Designing a minibinder against a Spiruromorpha DB domain protein

The starting design is an 84-residue minibinder with four helices, set against a largely helical site on a Spiruromorpha protein that contains a DB domain, a domain of unknown function. All structures and binding effects described here come from computation rather than measurement.

Target sequence: MMHMLPYQLLMKNLFNPFLVVAQCCSKEYAECCSESVDFAKPLRCDGMKLETRIDVTLCIQKAMHGEYQSMLNLTDTVCCDVFADDDNDVKEYCLTECITVMQIPTLKNEEKLKRIEECRRINPLYKCFNRCLQWLHNSTEYEPLVFEQECSIKLKMLPGKIYIGPEIE

Starting binder sequence: MKLSPEQQRLKRAGLEIMRSDDPDDRDFLIDLLKEFMEIDDVDEVIRILKRALDRVSDDNPRIALFLKAFIQMFERRADDDDDD

Predicted structure:
Amino acid sequence: MMHMLPYQLLMKNLFNPFLVVAQCCSKEYAECCSESVDFAKPLRCDGMKLETRIDVTLCIQKAMHGEYQSMLNLTDTVCCDVFADDDNDVKEYCLTECITVMQIPTLKNEEKLKRIEECRRINPLYKCFNRCLQWLHNSTEYEPLVFEQECSIKLKMLPGKIYIGPEIE
Amino acid sequence: MKLSPEQQRLKRAGLEIMRSDDPDDRDFLIDLLKEFMEIDDVDEVIRILKRALDRVSDDNPRIALFLKAFIQMFERRADDDDDD
Repeated sequence: MMHMLPYQLLMKNLFNPFLVVAQCCSKEYAECCSESVDFAKPLRCDGMKLETRIDVTLCIQKAMHGEYQSMLNLTDTVCCDVFADDDNDVKEYCLTECITVMQIPTLKNEEKLKRIEECRRINPLYKCFNRCLQWLHNSTEYEPLVFEQECSIKLKMLPGKIYIGPEIE
Repeated sequence: MKLSPEQQRLKRAGLEIMRSDDPDDRDFLIDLLKEFMEIDDVDEVIRILKRALDRVSDDNPRIALFLKAFIQMFERRADDDDDD
């Protein structure tokens, strides 16, 4: 009885994180990746190039949660820009939260979307974020994004140039 | 998420394996952990760990340290159960 419970806790809290880091992260990033996985932190390792960061984040997500057709990835972070022009988001709270959760590989899609939706009590621009995601996943490479009138913003990035990562404040 | 001293030792030893220049060390860790995901019997896990330790004991100190930390974690709990 007691062996069963401690072993299951060990598998969940220690073994699975070891396996994930060992499979997804090179030796120079092992400690940084371990911190991100153990404490649900954004994956922000010193010296990690953007291309590697995209690959490692996706590897961790797949290892933790399995592969899903609609899995969010770091290139989807460009859609956080819908919150940049929100007059009701004076402190850029939702923009910052959106960028942050997209970088946390241990969060499931549902958890990421919930945190983005709930960055404020009422988040009317959340539907605009979802519209942007649909456009990114379904559009042809250079087809412009067309928003509903309440989503009247312009993304700063063209298709093929993806803004990723925290903005330095 | 507070780890016991035994769990912290195991985590540190595992990180040292992941930092190894020898990719066989990392592969050993991955293979071992995948095998344990399929096992429900703690006594079988301990037997596997002790066999592995006997094979690598002096040849690979990083792996030996990890295996010892793992075995000690389970044997520490057995000692607690034997308390008078």

The binder's first helix lies along target L14, F18, A22 and A30, with salt bridges from binder K11 to target D38 and from binder R19 to target E31. Just beyond it, binder D21 pairs with target K27. The second helix covers target M11, F15, F18 and L19, while the third and fourth gather around target Y7 and L10. All mutations are in the binder.

Round 1 makes G14A and D84Q, and predicted affinity is higher. Binder G14 only grazes target F18, whereas the alanine's methyl group rests against the ring. Alanine also favors a helix more than glycine does. Binder L10 loses its contact with target L14, and position 84 has no lasting target contact in either form. G14A is the likelier cause, though it is not tested alone. Both mutations carry forward.

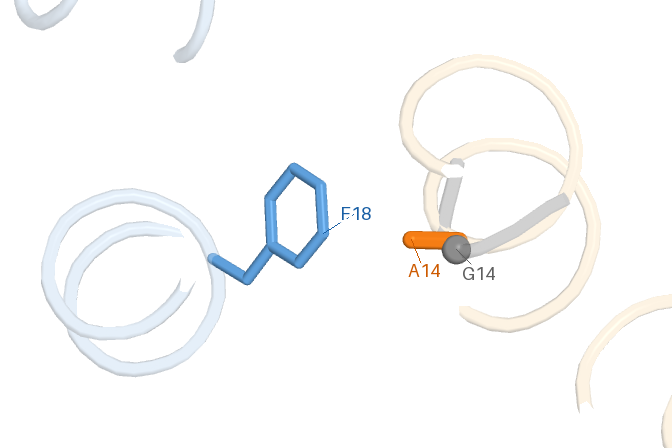
G14A beside target F18, with the old side chain in gray, the new one in orange and target residues in blue. Each close-up shows one of several predicted models, with close polar atoms joined by dashes; some don't hold up in repeat predictions, and the text doesn't count them.

Round 2 changes only M37Q, which gives higher predicted affinity. The methionine in the binder's second helix lies against target M11 and N16. Glutamine keeps the M11 contact and forms a hydrogen bond with N16, and binder F74 also reaches target F15. An amide probably suits this spot because it offers the asparagine a polar partner at little change in length. Q37 joins the best design so far.

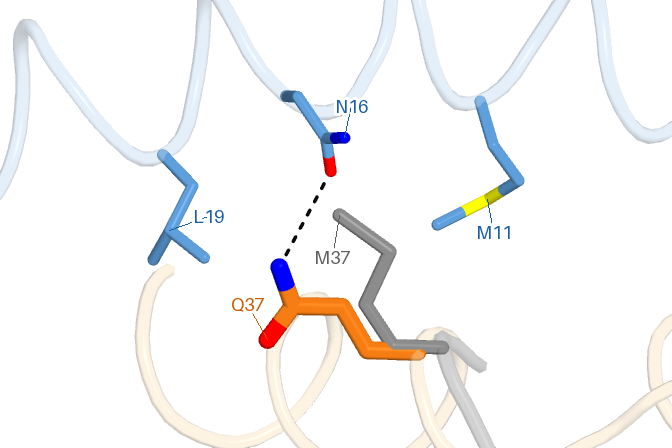
M37Q with target M11, N16 and L19.

Round 3 combines L15M, D40P and L67I, and predicted affinity is much lower. Binder L15 rests on target A30, and methionine adds target F18, but binder L10 and K11 lose that ring as neighboring contacts rearrange. P40 brushes target Y7, where the aspartate had no stable contact, and position 67 stays off the target. The longer methionine may disturb the fit around F18, but its effect is not isolated. None of these mutations is kept.

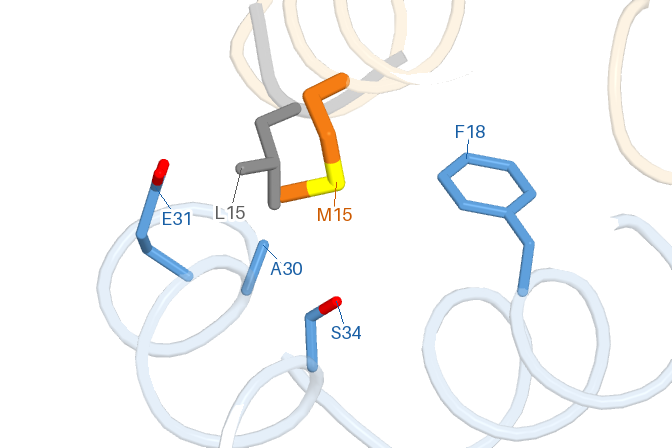
L15M with target F18, A30, E31 and S34.

With L3W, M18L and R19I in round 4, predicted affinity is higher. Binder position 3 moves from target L14 to D38. Binder L18 keeps target F18 and A22 but gives up the methionine's contacts with V21 and A30. I19 only skims target K27 and A30, and the salt bridge to target E31 passes from binder R19 to R12. Binder K11 gains a hydrogen bond to target S34 and a contact with L14. The first helix may be seated better overall, though no single mutation can be credited. All three enter the best design so far.

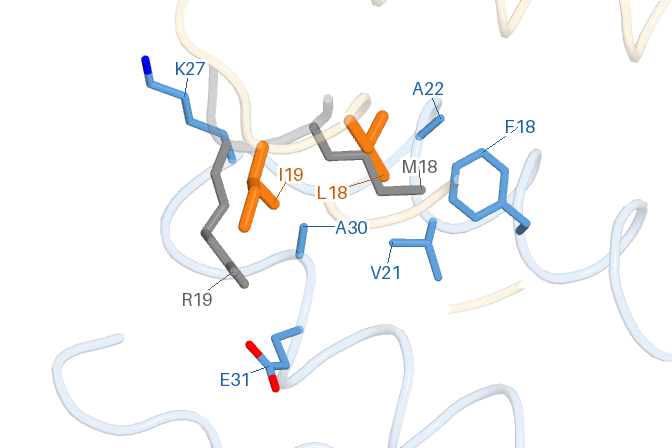
M18L and R19I with target F18, V21, A22, K27, A30 and E31.

Round 5 tries M1P, D40P and L67I, leaving predicted affinity about the same. Binder P1 sits more fully against target F39 than the methionine does. P40 lightly touches target Y7 and gives up the backbone hydrogen bond that binder D40 now makes with target Q8. Position 67 again stays off the target. The mutations are not kept, but tolerance of D40P and L67I here points toward L15M as the problem in round 3, albeit in a different background.

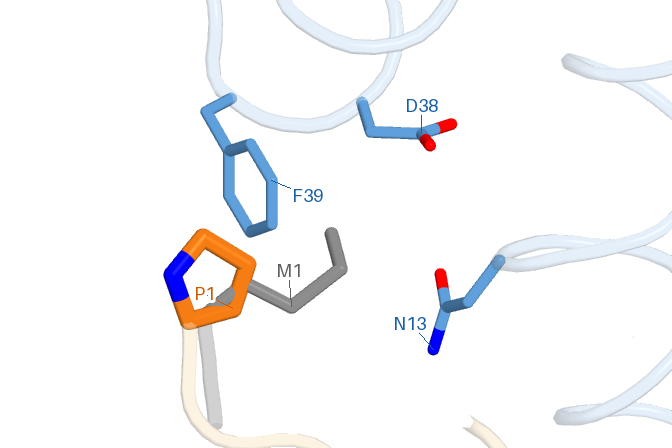
M1P with target N13, D38 and F39.

In round 6, Q37A and M73L make predicted affinity much lower. Binder Q37, which now bonds to target N16 and lies against L19, shrinks to an alanine that only grazes target Y7 and M11. Binder L73 still meets target L10. Elsewhere, binder L18 and L29 lose target F18, and binder F66 loses target F15. Removing the amide is a plausible cause and agrees with round 2, although M73L may contribute. Both are dropped.

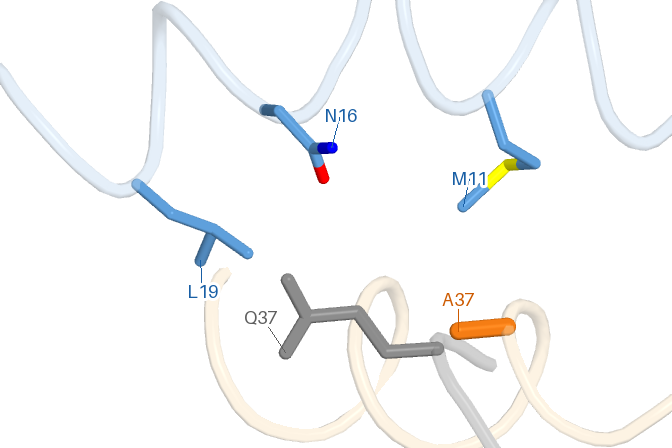
Q37A with target M11, N16 and L19.

Round 7 pairs L15M with L33V, and predicted affinity is again much lower. Binder M15 retains target A30 and E31 and adds S34. Binder L33 spans target F15, F18 and L19, but the shorter valine no longer reaches F18, and binder K11 loses that ring too. Both rounds containing L15M thus cost K11 this contact. Either mutation could be loosening the hold on F18, and neither is retained.

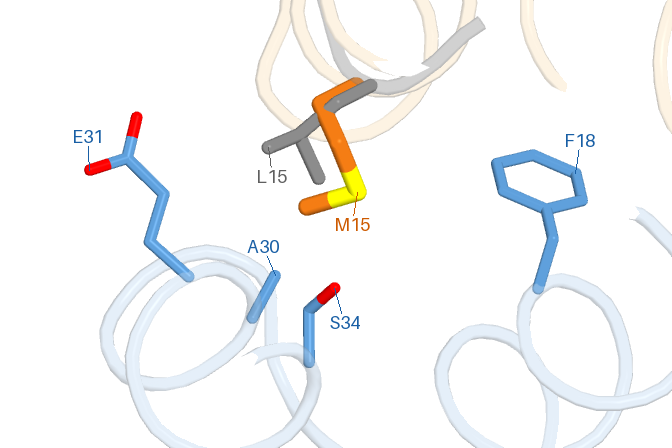
L15M with target F18, A30, E31 and S34.

Q8W and I39A follow in round 8, with much lower predicted affinity. Beforehand, binder Q8 has no persistent target contact and binder I39 only brushes target Y7. The variant cannot be placed reliably on the target, so there are no new contacts to compare, and the sparse old ones do not explain the loss. The best design so far stands.

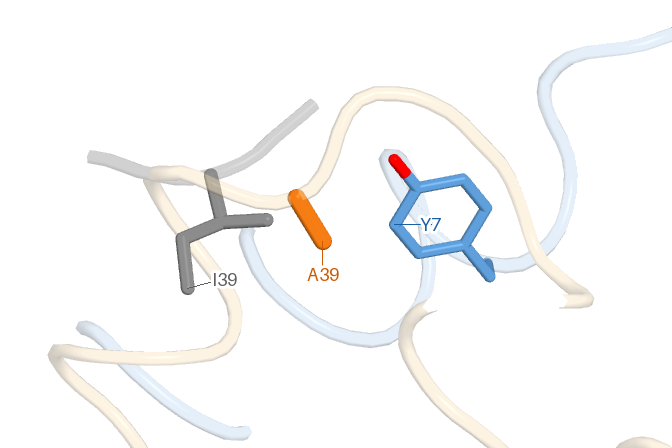
I39A beside target Y7.

For K11Y, F70L and F74L in round 9, predicted affinity is much lower. Binder Y11 keeps target L14 and F18 and the hydrogen bond to S34, but a neutral tyrosine cannot replace the lysine's salt bridge to target D38. In the binder's fourth helix, L70 still meets target F15 and L74 still meets target Y7, yet both lose target L10. The missing charge and the thinner hydrophobic cover are both reasonable explanations. The set is discarded.

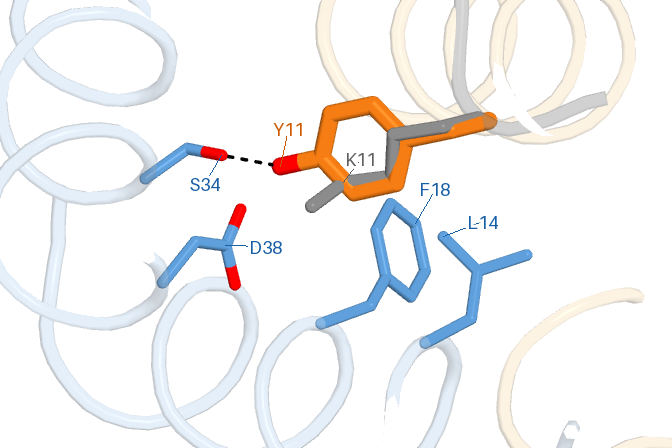
K11Y with target L14, F18, S34 and D38.

Round 10 brings together L33V, D40P and M73F, and predicted affinity comes out much lower. Binder V33 again falls short of target F18, and P40 again lacks the backbone bond to target Q8. Binder F73 adds target L14 to its L10 contact, while binder K11 loses its bond to target S34. Since D40P is tolerated in round 5, suspicion falls on the smaller valine or the bulkier phenylalanine. Nothing carries forward.

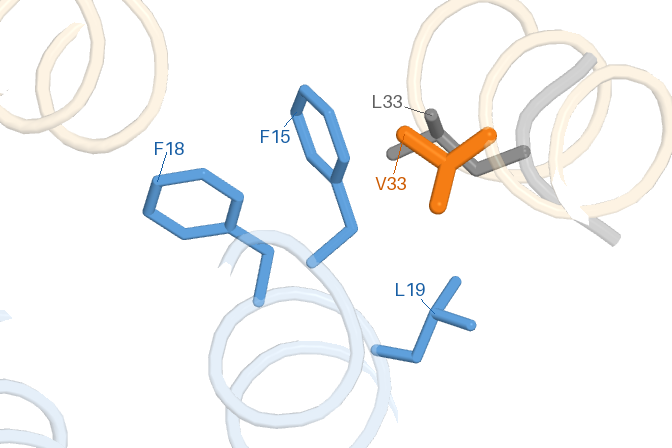
L33V with target F15, F18 and L19.

Round 11 introduces Q7M and R77S, and predicted affinity is essentially unchanged. Binder Q7 touches target L5, while methionine lies against target L10 and L14 instead. Position 77 has no lasting contact before or after. A hydrophobic side chain looks well matched to those leucines, but the exchange brings no evident gain and is not adopted.

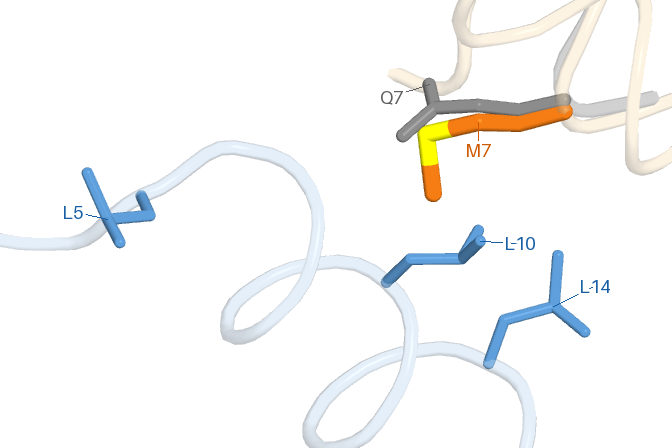
Q7M with target L5, L10 and L14.

Round 12 tests M1P with F36L, and predicted affinity stays about level. Binder P1 again settles against target F39. Binder L36 loses the phenylalanine's contact with target M11 but preserves the backbone hydrogen bond to target Y7. This suggests that the ring at position 36 is dispensable, at least alongside M1P. The best design so far is unchanged.

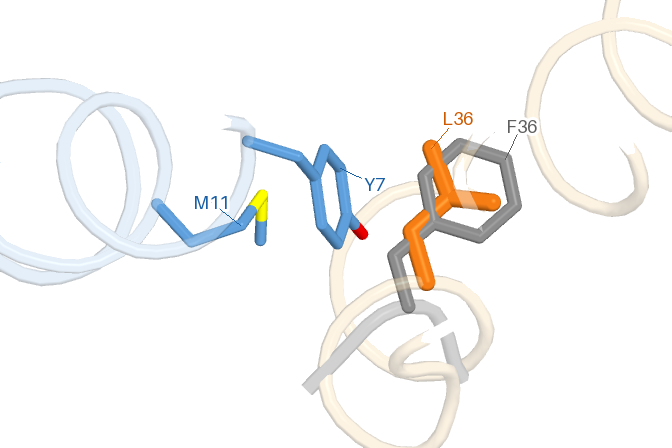
F36L with target Y7 and M11.

A14K, R26V and V45T, in round 13, give much lower predicted affinity. In the best design so far, binder A14 sits against target F18, binder R26 bonds to the backbone of target A22, and binder V45 touches target Y7. No dependable binding arrangement emerges for the variant, so any explanation is tentative. Lysine may crowd the ring, valine cannot make the arginine's side-chain bond, and threonine adds polarity to a hydrophobic contact. All are set aside.

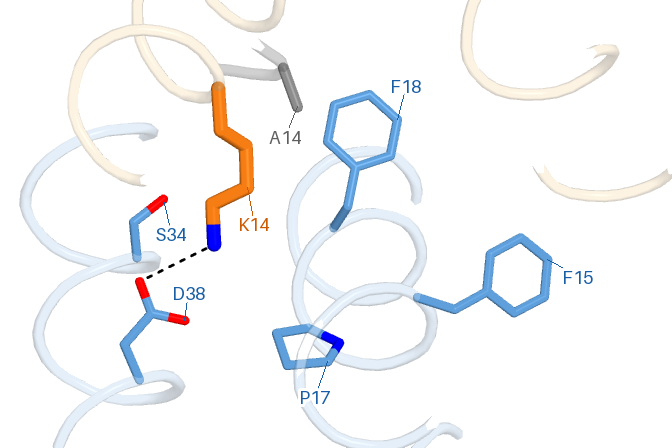
A14K with target F15, P17, F18, S34 and D38.

Round 14 makes W3F, K11R and I63L, and the result is much lower predicted affinity. Binder position 3 shifts from target D38 to L14, and position 63 remains off the target. Binder R11 keeps the D38 salt bridge and the contacts with target L14 and F18, but bonds to the L14 backbone instead of S34. Binder L29 and L33 lose target F18, and binder F36 loses its bond to target Y7. Positive charge at position 11 may not be enough without the lysine's shape, though the other mutations could be responsible. None is kept.

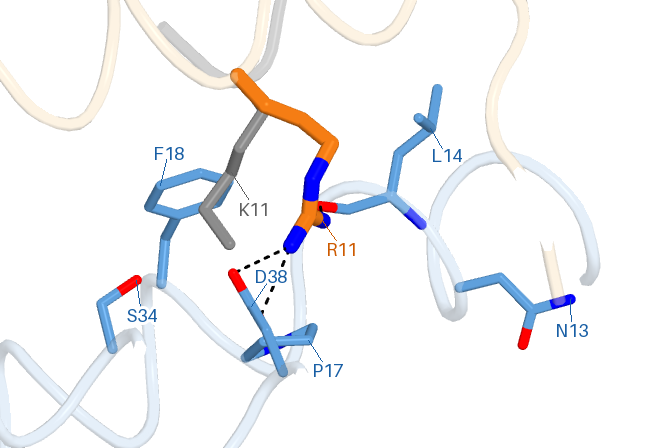
K11R with target N13, L14, P17, F18, S34 and D38.

In round 15, L33I, I39G and R77S leave predicted affinity much lower. Binder I33 still reaches target F15, F18 and L19, G39 loses the slight touch on target Y7, and position 77 stays clear. Binder L15 slips from target A30 and E31 to S34, and binder K11 loses its S34 bond. The mutated residues' own contacts explain little. Isoleucine, branched near the backbone like valine, may fit this helix poorly, or shrinking I39 may loosen the binder's loop, as it might in round 8. The mutations are dropped.

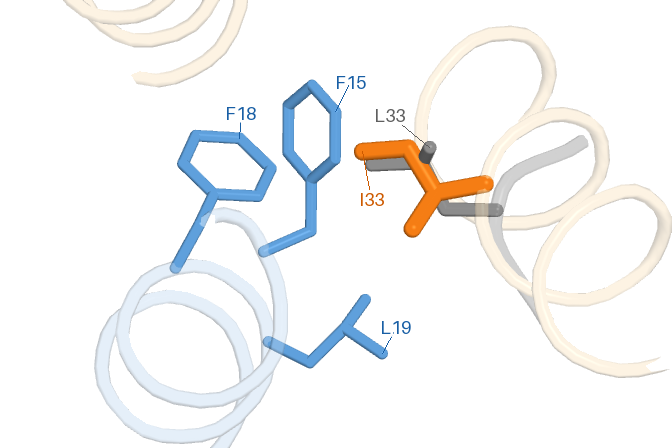
L33I with target F15, F18 and L19.

Round 16 applies I19K, Q37M and F74I, and predicted affinity is lower. Binder K19 forms a salt bridge with target E31, but binder R12 loses its own. Binder M37 lies against target K12 and L19 without the hydrogen bond to N16. Binder I74 loses target L10 and only skims Y7. The binder also shifts on the target, losing the bond from its K11 to target S34. The outcome agrees with round 2 in favoring glutamine at 37, although the smaller residue at 74 may matter too. These mutations are not kept.

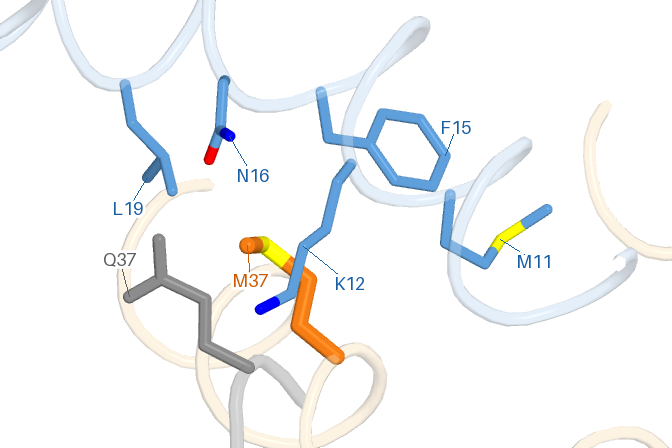
Q37M with target M11, K12, F15, N16 and L19.

The best design overall is the one from round 4, carrying L3W, G14A, M18L, R19I, M37Q and D84Q. Its predicted affinity is much higher than that of the starting design, and its interface is modelled with confidence.

Final binder sequence: MKWSPEQQRLKRAALEILISDDPDDRDFLIDLLKEFQEIDDVDEVIRILKRALDRVSDDNPRIALFLKAFIQMFERRADDDDDQ

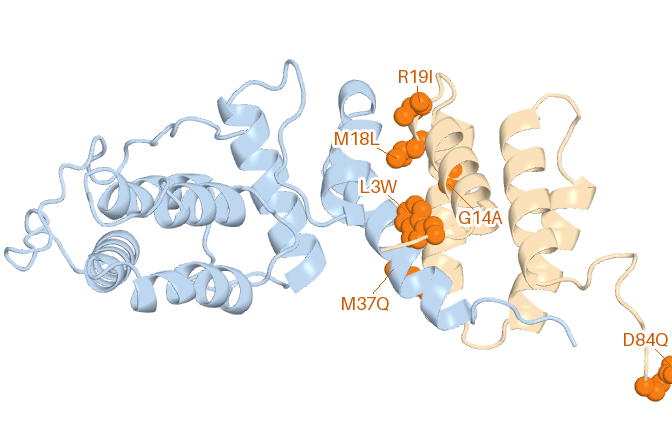
The whole final complex, with the target in pale blue, the binder in pale orange and side chains that differ from the start as orange spheres.

The predictions favor close hydrophobic cover of target F15, F18 and L19. On the binder, that means a small alanine at 14, leucines at 18 and 29 around F18, and a leucine at 33 spanning the patch. Leucine also appears preferable at binder 15, over target A30 and E31. Target Y7 and L10 seem best served by the large rings of binder F70 and F74, supported by V42, V45 and M73.

Around this patch, the predictions favor specific polar partners. Binder Q37 for target N16 has the clearest support, because its mutation is tested alone. The best design also uses binder K11 for target S34 and D38, binder R12 for target E31, binder D21 for target K27, and binder R26 for the backbone of target A22.

The predictions argue against replacing binder K11 or Q37, putting methionine at 15, lysine at 14, or valine or isoleucine at 33, and shrinking I39, F70 or F74. Most of these warnings rest on combined mutations, so they mark risks rather than proven causes. The substitutions tried at binder positions 1, 7, 36, 40, 67 and 77 each appear in a variant with little change in predicted affinity, so these positions seem to offer more freedom.